Researcher: The target is the transcription elongation factor GreA/GreB C-terminal domain-containing protein from Paenibacillus.

Target sequence: MNPSFGRGARTQLINQLLYFDEQSSAFLDDFCPQQGKERVNLEKFIEQYTAVLERLLAQDEVQFMQSLYSKVLIGSSVKVKYDDDGLEETFTIVFPTLTAPDKNYVSFLSPMGRQLLLATSGAVLTIEIPAGSFTVTIEEVKYACSGEFTKTG

Starting minibinder sequence: VPSPVERLYLLFDPREKNVHERIAELIERIEERFGKDRVRIRIRVIRGLIILIFEARGFSEEEIEELVDILEEEARQ

Predicted starting complex, target first:
Amino acid sequence: MNPSFGRGARTQLINQLLYFDEQSSAFLDDFCPQQGKERVNLEKFIEQYTAVLERLLAQDEVQFMQSLYSKVLIGSSVKVKYDDDGLEETFTIVFPTLTAPDKNYVSFLSPMGRQLLLATSGAVLTIEIPAGSFTVTIEEVKYACSGEFTKTG
Amino acid sequence: VPSPVERLYLLFDPREKNVHERIAELIERIEERFGKDRVRIRIRVIRGLIILIFEARGFSEEEIEELVDILEEEARQ
């Protein structure tokens, strides 16, 4: 692997990796303060996500850019097709503080966000939320540069 | 408080032969050119990556371009 230099998407994803490496305990304390199964599950979820980030960031620029169109990350725009009625909807996966329902910005910790994260373009998913379950197909993935931790304006 | 800090990253494979020597030489070059007080260089090792973090405080656009050129040159090796 050659050293790599990047801006934009690569920089945001490096920042995410560094954030989780440095701040995972504080993050868990904020979003899952109680010791127990839920906290352990969230910790494992974050470890899975950061392992994927490491693999993506280790790729050369061409492969890295291809990955941004195939895998749902924090900051990705994801077009889904609801299998039962064929309607389409686009979600942007963000950190919790950037949730914005009017823009379809969903937290990666929400039931919808958790189940879309790390999905591959073309995958068929059964999404389970408190209101029930439904099936979607991932139609398109792209990185929307929405993977920052706080609003920028 | 607004404080213009430019943050740049360079990634290395920890399994690469001579990677630590390359990193040491790069750090020395940058500190020699810009001064230790103007660029903070941090190193993080996360499983399969070495991440160098360059925090340049108060650099002009020309100085940022120069730093970028140095990092791009290193990345091509």

Modeller: Every structure here, and every gain, loss or tie in binding, is computed rather than measured.

Researcher: Is the R42T/L49A candidate predicted to bind worse than the starting design?

Modeller: Yes, worse. The mutations shorten Arg42 in the binder's second strand and Leu49 in its third. Neither design settles into a reliable position on the target, so contacts cannot explain the drop. The starting design remains the current lead.

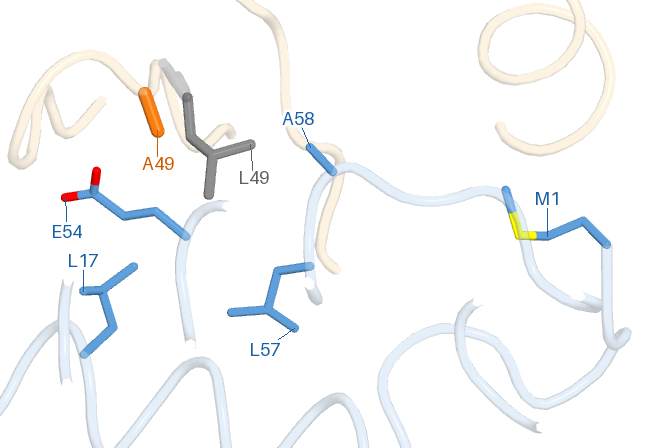
Binder mutation L49A with target Leu17, Glu54, Leu57 and Ala58, showing the old side chain in gray, the new one in orange and target residues in blue. Only one of the repeated predictions is pictured each time, with dashes for its possible hydrogen bonds; some don't hold up in repeat predictions, and the text doesn't count them.

Researcher: Does Y9F/R44K raise, lower or preserve predicted binding?

Modeller: It raises it, and a credible complex appears. Phe9, in the binder's first strand, lies against target Thr11, Ile14, Asn15 and Leu18. Lys44, in the second, rests on target Leu18 and Glu22 and forms salt bridges with Asp21 and Glu22. A ring suits the partly hydrophobic patch and a positive charge suits the acidic pair, but the old residues offered those too, so the cause of the gain is unclear. Both mutations carry forward.

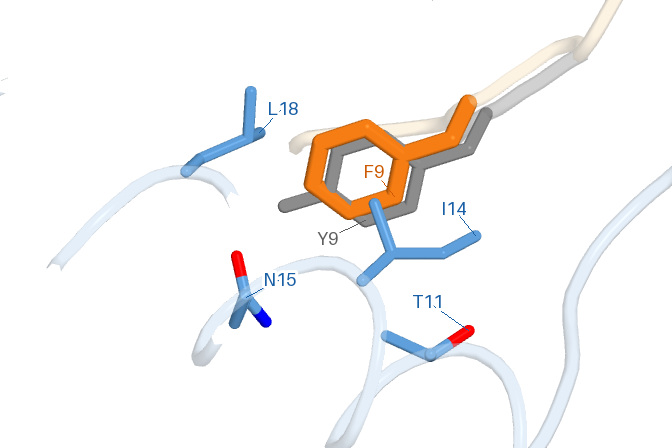
Y9F with target Thr11, Ile14, Asn15 and Leu18.

Researcher: Would you categorise F9K/L11T/L71Y as affinity-enhancing, affinity-reducing or affinity-neutral?

Modeller: Strongly affinity-reducing, by prediction, with no dependable binding position left. Besides the Phe9 ring, the binder gives up first-strand Leu11, which touched target Ile14 and shared a backbone hydrogen bond with Ser4. Leu71, in its second helix, lay against target Phe5. Making these nonpolar contacts more polar probably hurts, though no single mutation can be blamed.

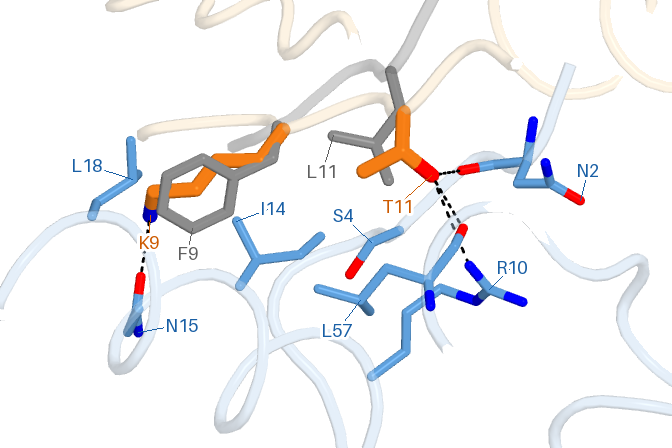
F9K and L11T with target residues including Ser4, Ile14, Asn15 and Leu18.

Researcher: Where does L11A/R22T land relative to the current lead?

Modeller: Below it in predicted binding, and its placement becomes uncertain. Alanine has much less reach than the binder's Leu11 for covering target Ile14. Threonine likewise shortens Arg22, which leaned from the binder's first helix onto target Pro3. Either loss could matter.

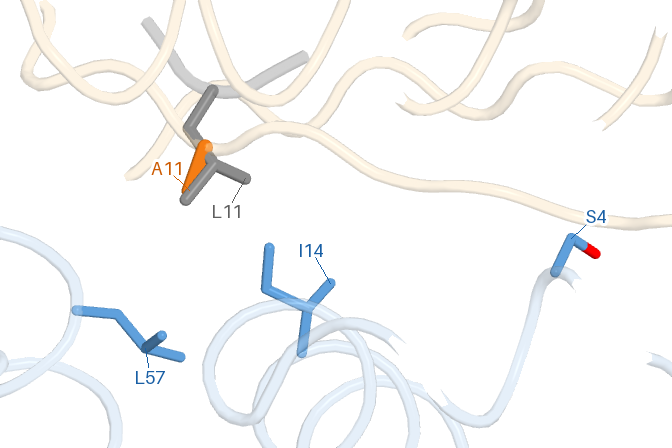
L11A with target Ser4, Ile14 and Leu57.

Researcher: In deciding what to keep, should we expect L11Y/R42N to bind worse than the current lead?

Modeller: Yes, much worse, with no convincing complex. Tyrosine may fit poorly where the binder's Leu11 met target Ile14, and neutral asparagine cannot replace the salt bridge from binder Arg42 to target Glu22. Smaller and larger replacements for Leu11 have now fared badly, though always alongside other mutations.

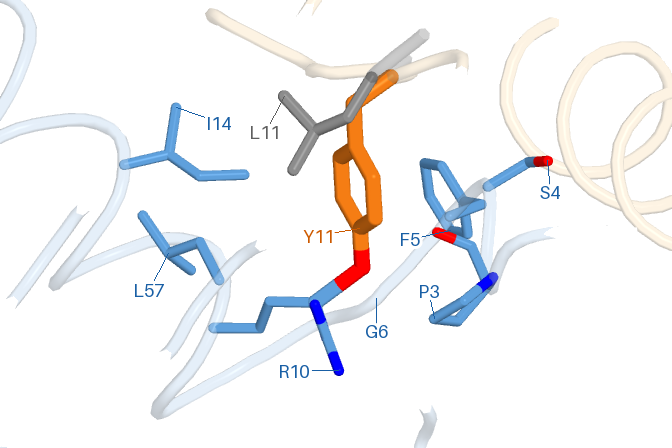
L11Y with target residues including Ser4, Phe5, Ile14 and Leu57.

Researcher: Is F9L/A75Q predicted to be worse at binding than the current lead?

Modeller: Yes, far worse, and it has no well-defined position on the target. Leucine keeps binder position 9 hydrophobic but lacks the flat ring that covered target Ile14 and Leu18. Glutamine adds polar bulk to the binder's second helix, where Ala75 only grazed target Asn2, Pro3 and Phe5. Hydrophobicity alone may be insufficient at 9, or glutamine may be the problem.

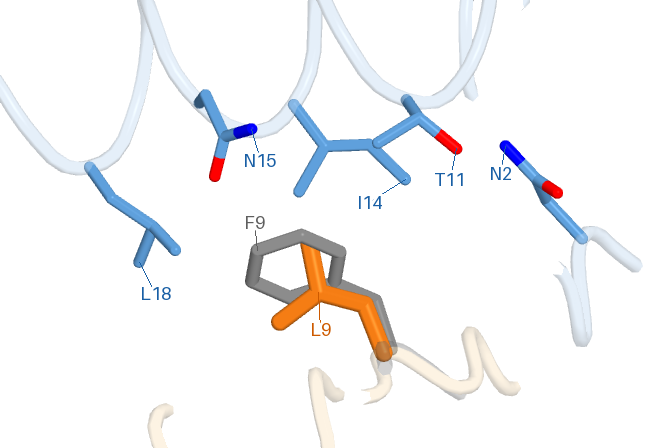
F9L with target Thr11, Ile14, Asn15 and Leu18.

Researcher: Does I46F raise, lower or preserve binding in the predictions?

Modeller: It raises it greatly, and this time one mutation is responsible. Position 46, in the loop between the binder's second and third strands, touches target Leu17, Asp21 and Glu54 both before and after. The broader ring probably fills that site more fully. Nearby, binder Ile51 gains contact with target Ile14, while binder Arg47 loses its packing and salt bridge with target Glu54. Phe46 joins the current lead.

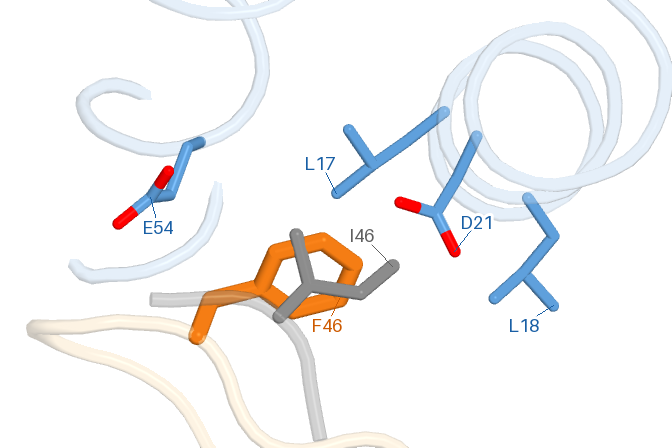
I46F with target Leu17, Leu18, Asp21 and Glu54.

Researcher: Is D13E/L49R expected to be affinity-enhancing, affinity-reducing or affinity-neutral?

Modeller: Sharply affinity-reducing, and the binder can no longer be placed reliably. Its loop residue Asp13 only brushed target Met1, and glutamate keeps that charge. Its Leu49 sat against target Leu57, so putting charged arginine beside that hydrophobic side chain is the likelier cause, though it is not tested alone.

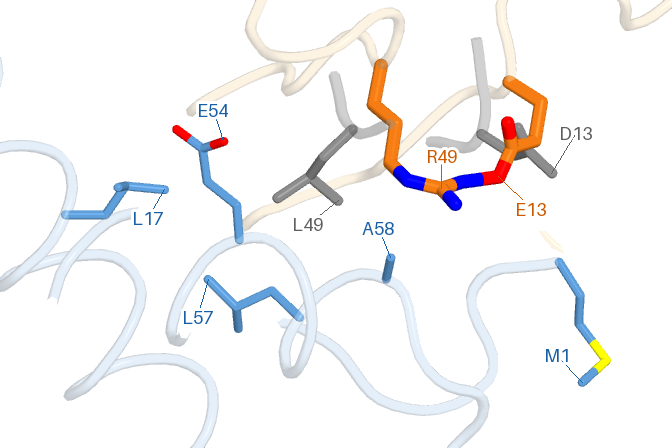
L49R and D13E with target Met1, Leu17, Glu54, Leu57 and Ala58.

Researcher: Where do the predictions put R7S relative to the current lead?

Modeller: On par. Arg7, in the binder's first strand, made only glancing contact with target Asn15 and Leu18, and serine makes no lasting contact. The long side chain appears to contribute little. The current lead keeps Arg7.

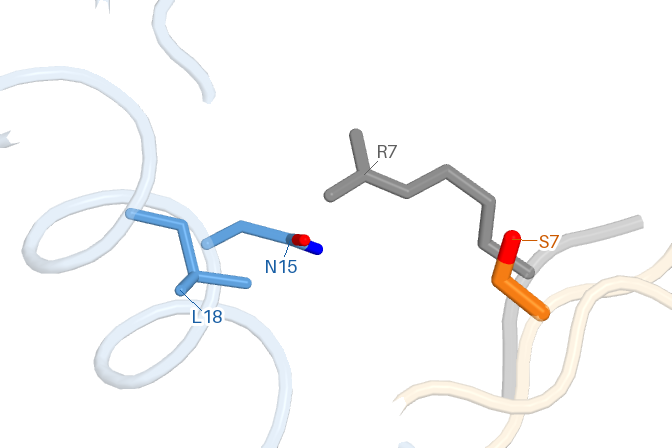
R7S with target Asn15 and Leu18.

Researcher: Should we expect F12M/G48E/L49V to bind worse than the current lead?

Modeller: No, it is predicted to bind better. Binder loop residue 48 keeps its backbone hydrogen bond to target Glu54, and glutamate adds a side chain that lies against Glu54 and Arg55. Binder Val49 gives up leucine's contact with target Leu57 and just brushes Glu54. First-strand Met12 loses phenylalanine's faint touch on target Met1, and binder Glu72 leaves target Phe5. The added packing at 48 is a plausible source of the gain, but it is not isolated. All three mutations carry forward.

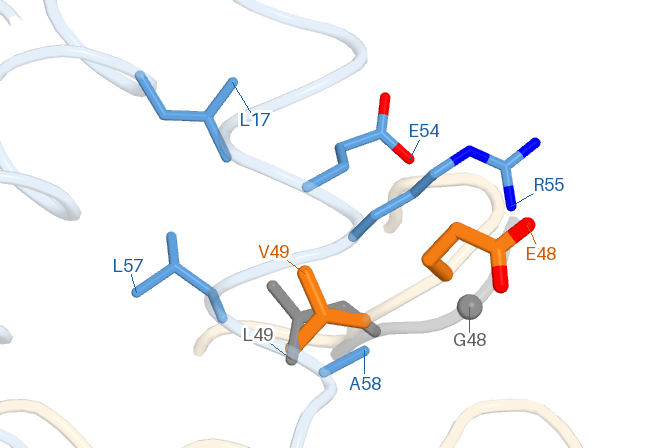
G48E and L49V with target Glu54, Arg55, Leu57 and Ala58.

Researcher: Is F9Y/A24P/E48L worse than the current lead in predicted binding?

Modeller: No, they're comparable. Binder Tyr9 keeps the ring on target Ile14 and Leu18, reaches Thr11 and hydrogen-bonds to Asn15. Binder Leu48 reproduces glutamate's contacts with target Glu54 and Arg55, suggesting that the negative charge is dispensable. Position 24, in the binder's first helix, stays clear of the target as alanine or proline. The current lead stands.

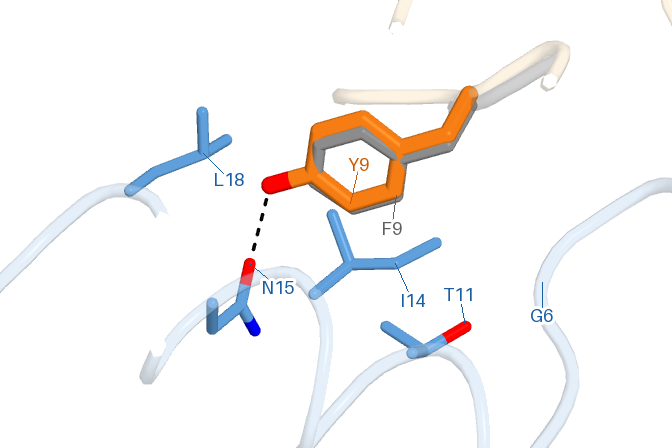
F9Y with target Thr11, Ile14, Asn15 and Leu18.

Researcher: Would R42P/R47Y raise, lower or preserve binding?

Modeller: It lowers predicted binding steeply and leaves no trustworthy complex. Proline removes the salt bridge from binder Arg42 to target Glu22 and, lacking a backbone NH, may disturb the strand. Binder Arg47 hydrogen-bonded to target Glu54 through its backbone, which tyrosine could also do in principle. That makes proline the more obvious suspect, without clearing tyrosine.

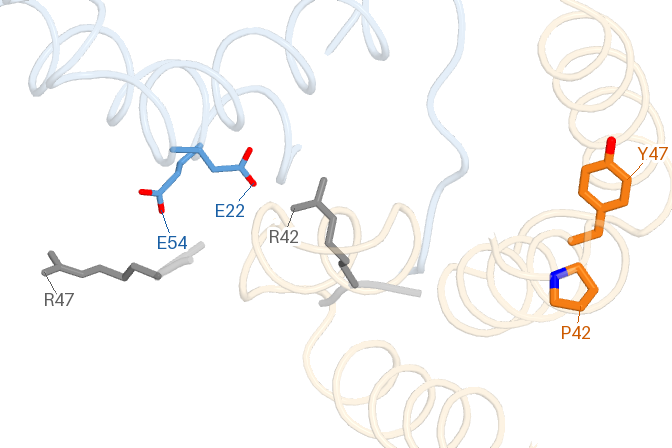
R42P and R47Y, with the candidate laid onto the earlier design's pose, near target Glu22 and Glu54.

Researcher: How would you categorise the effect of L10M/E74Q/A75V on affinity?

Modeller: Affinity-neutral, as modelled. In the binder's first strand, Leu10 rested on target Pro3, whereas methionine only skims Asn2 and Pro3. In its second helix, Val75 turns alanine's light touch into packing against target Met1 and Pro3, and position 74 has no steady contact either way. The loss and gain may offset each other. None of these mutations is kept.

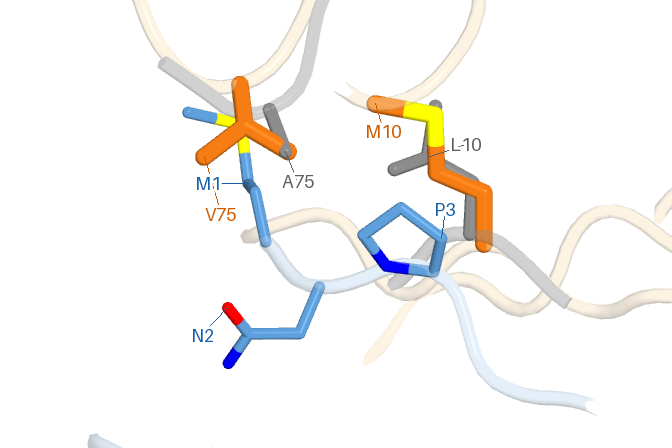
A75V and L10M, with the old binder laid onto the new pose, near target Met1, Asn2 and Pro3.

Researcher: Where does F9E/F46Y/E48D land against the current lead?

Modeller: Far below it in predicted binding, despite new hydrogen bonds. Binder Glu9 bonds to target Thr11 and the Ser4 backbone and still touches Ile14, but loses Leu18. Binder Tyr46 keeps the ring's contacts and bonds to target Asp21, while binder Arg7 bonds to target Asn15. However, binder Leu11 loses target Ile14, and binder Asp48 loses target Arg55 and holds its negative charge close to Glu54. Lost hydrophobic cover and charge repulsion probably outweigh the polar gains.

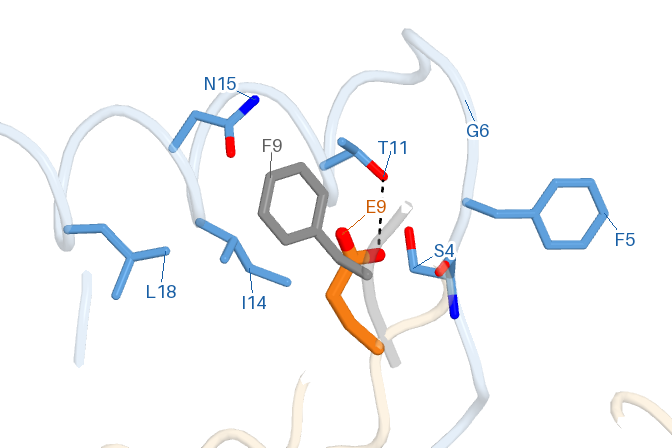
F9E with target residues including Ser4, Thr11, Ile14 and Leu18.

Researcher: Should R29E be expected to bind worse than the current lead?

Modeller: No, about the same. Position 29, in the binder's first helix, has no persistent target contact with either side chain, which probably explains why reversing its charge matters so little. The current lead is unchanged.

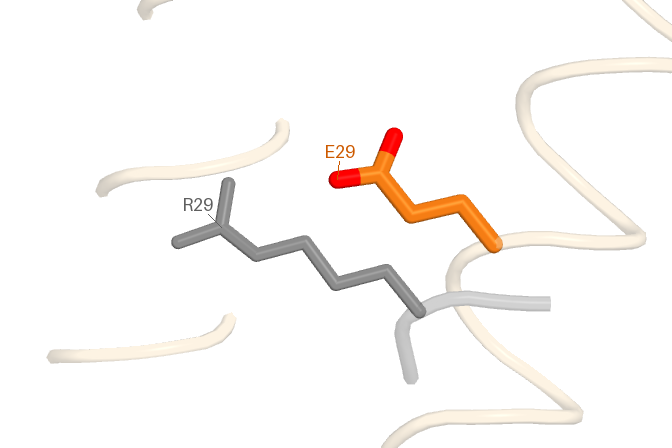
R29E, with no target residue close enough to be drawn.

Researcher: Is I53T/E72R predicted to bind worse than the current lead?

Modeller: No, they're comparable. In the binder's third strand, threonine loosens the contact Ile53 had with target Leu18, but binder Ile51 now reaches that leucine. In the second helix, Arg72 meets target Pro3, where glutamate had no steady partner. These gains may compensate for the loss. Neither mutation is carried forward.

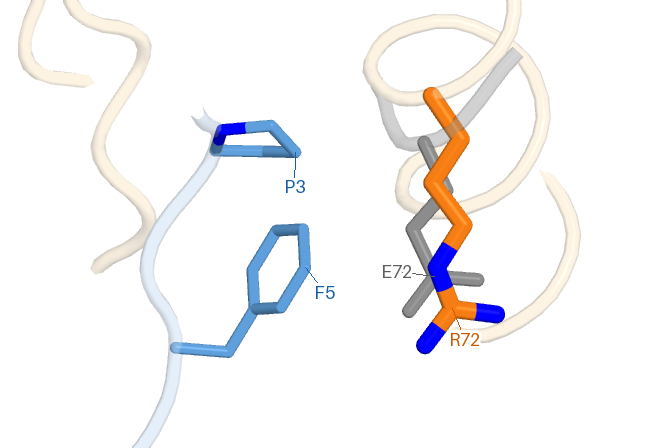
E72R with target Pro3 and Phe5.

Researcher: Does F9Y/K44R/E48L raise, lower or preserve predicted binding?

Modeller: It preserves it. Binder Tyr9 still covers target Ile14 and Leu18, adding hydrogen bonds to Asn15 and the Ser4 backbone. Binder Arg44 keeps lysine's salt bridges to target Asp21 and Glu22, Leu48 matches glutamate's contacts, and Met12 now touches target Met1. Tyr9 and Arg44 are the starting residues, so the early advantage of Y9F/R44K is not evident in this background. The current lead stays.

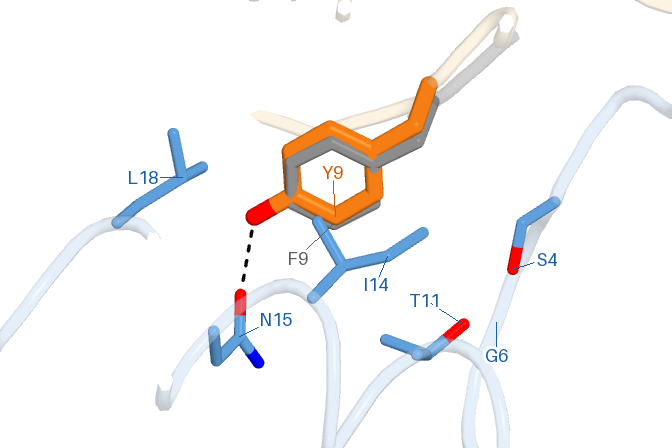
F9Y with target residues including Ser4, Ile14, Asn15 and Leu18.

Researcher: Is R47K affinity-enhancing, affinity-reducing or affinity-neutral?

Modeller: It is predicted to be affinity-neutral. This binder loop residue hydrogen-bonds to target Glu54 through its backbone, and lysine retains both that bond and the positive charge. The current lead keeps Arg47.

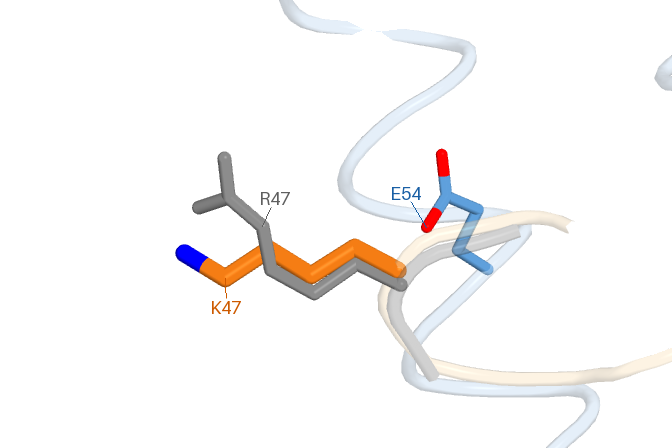
R47K with target Glu54.

Researcher: Which design is best overall?

Modeller: The one carrying Y9F/F12M/R44K/I46F/G48E/L49V. It has a confidently modelled interface and is predicted to bind far better than the starting design.

Final sequence: VPSPVERLFLLMDPREKNVHERIAELIERIEERFGKDRVRIRIKVFREVIILIFEARGFSEEEIEELVDILEEEARQ

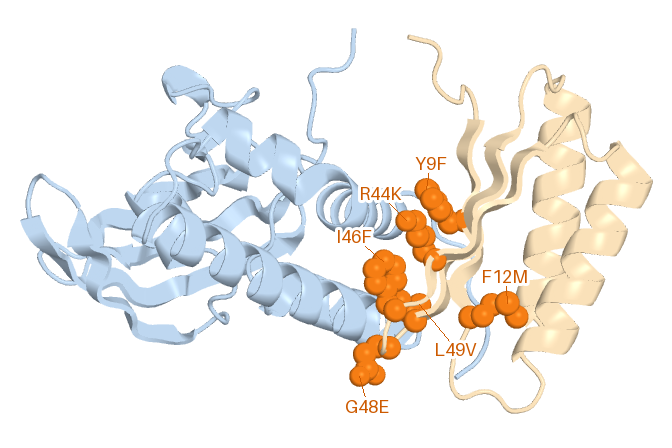
The whole final complex, with the target pale blue, the binder pale orange and side chains that differ from the start as orange spheres.

Researcher: What does this target want from a binder?

Modeller: The predictions favor hydrophobic cover over the target's helical patch of Ile14, Leu17 and Leu18. The clearest evidence is for phenylalanine at binder position 46, against Leu17, Leu18, Asp21 and Glu54. They also favor phenylalanine or tyrosine at binder position 9 and leucine at 11, with Ile51 and Ile53 in support. Binder Leu8 and Val68 cover target Phe5, and binder Leu10 covers target Pro3.

Beside that patch, target Asp21 and Glu22 suit positive partners: arginine at binder position 42 and lysine or arginine at 44. The binder's loop holds target Glu54 through backbone hydrogen bonds, accepting arginine or lysine at 47, and glutamate or leucine at 48, which also reaches target Arg55.

The predictions disfavor candidates that lose the ring at binder position 9, replace Leu11 or Arg42, or put aspartate at 48 or arginine at 49. Each of those changes comes with other mutations, so these warnings are inferences. Extra hydrogen bonds appear to be a poor trade for the hydrophobic packing at the center of the site.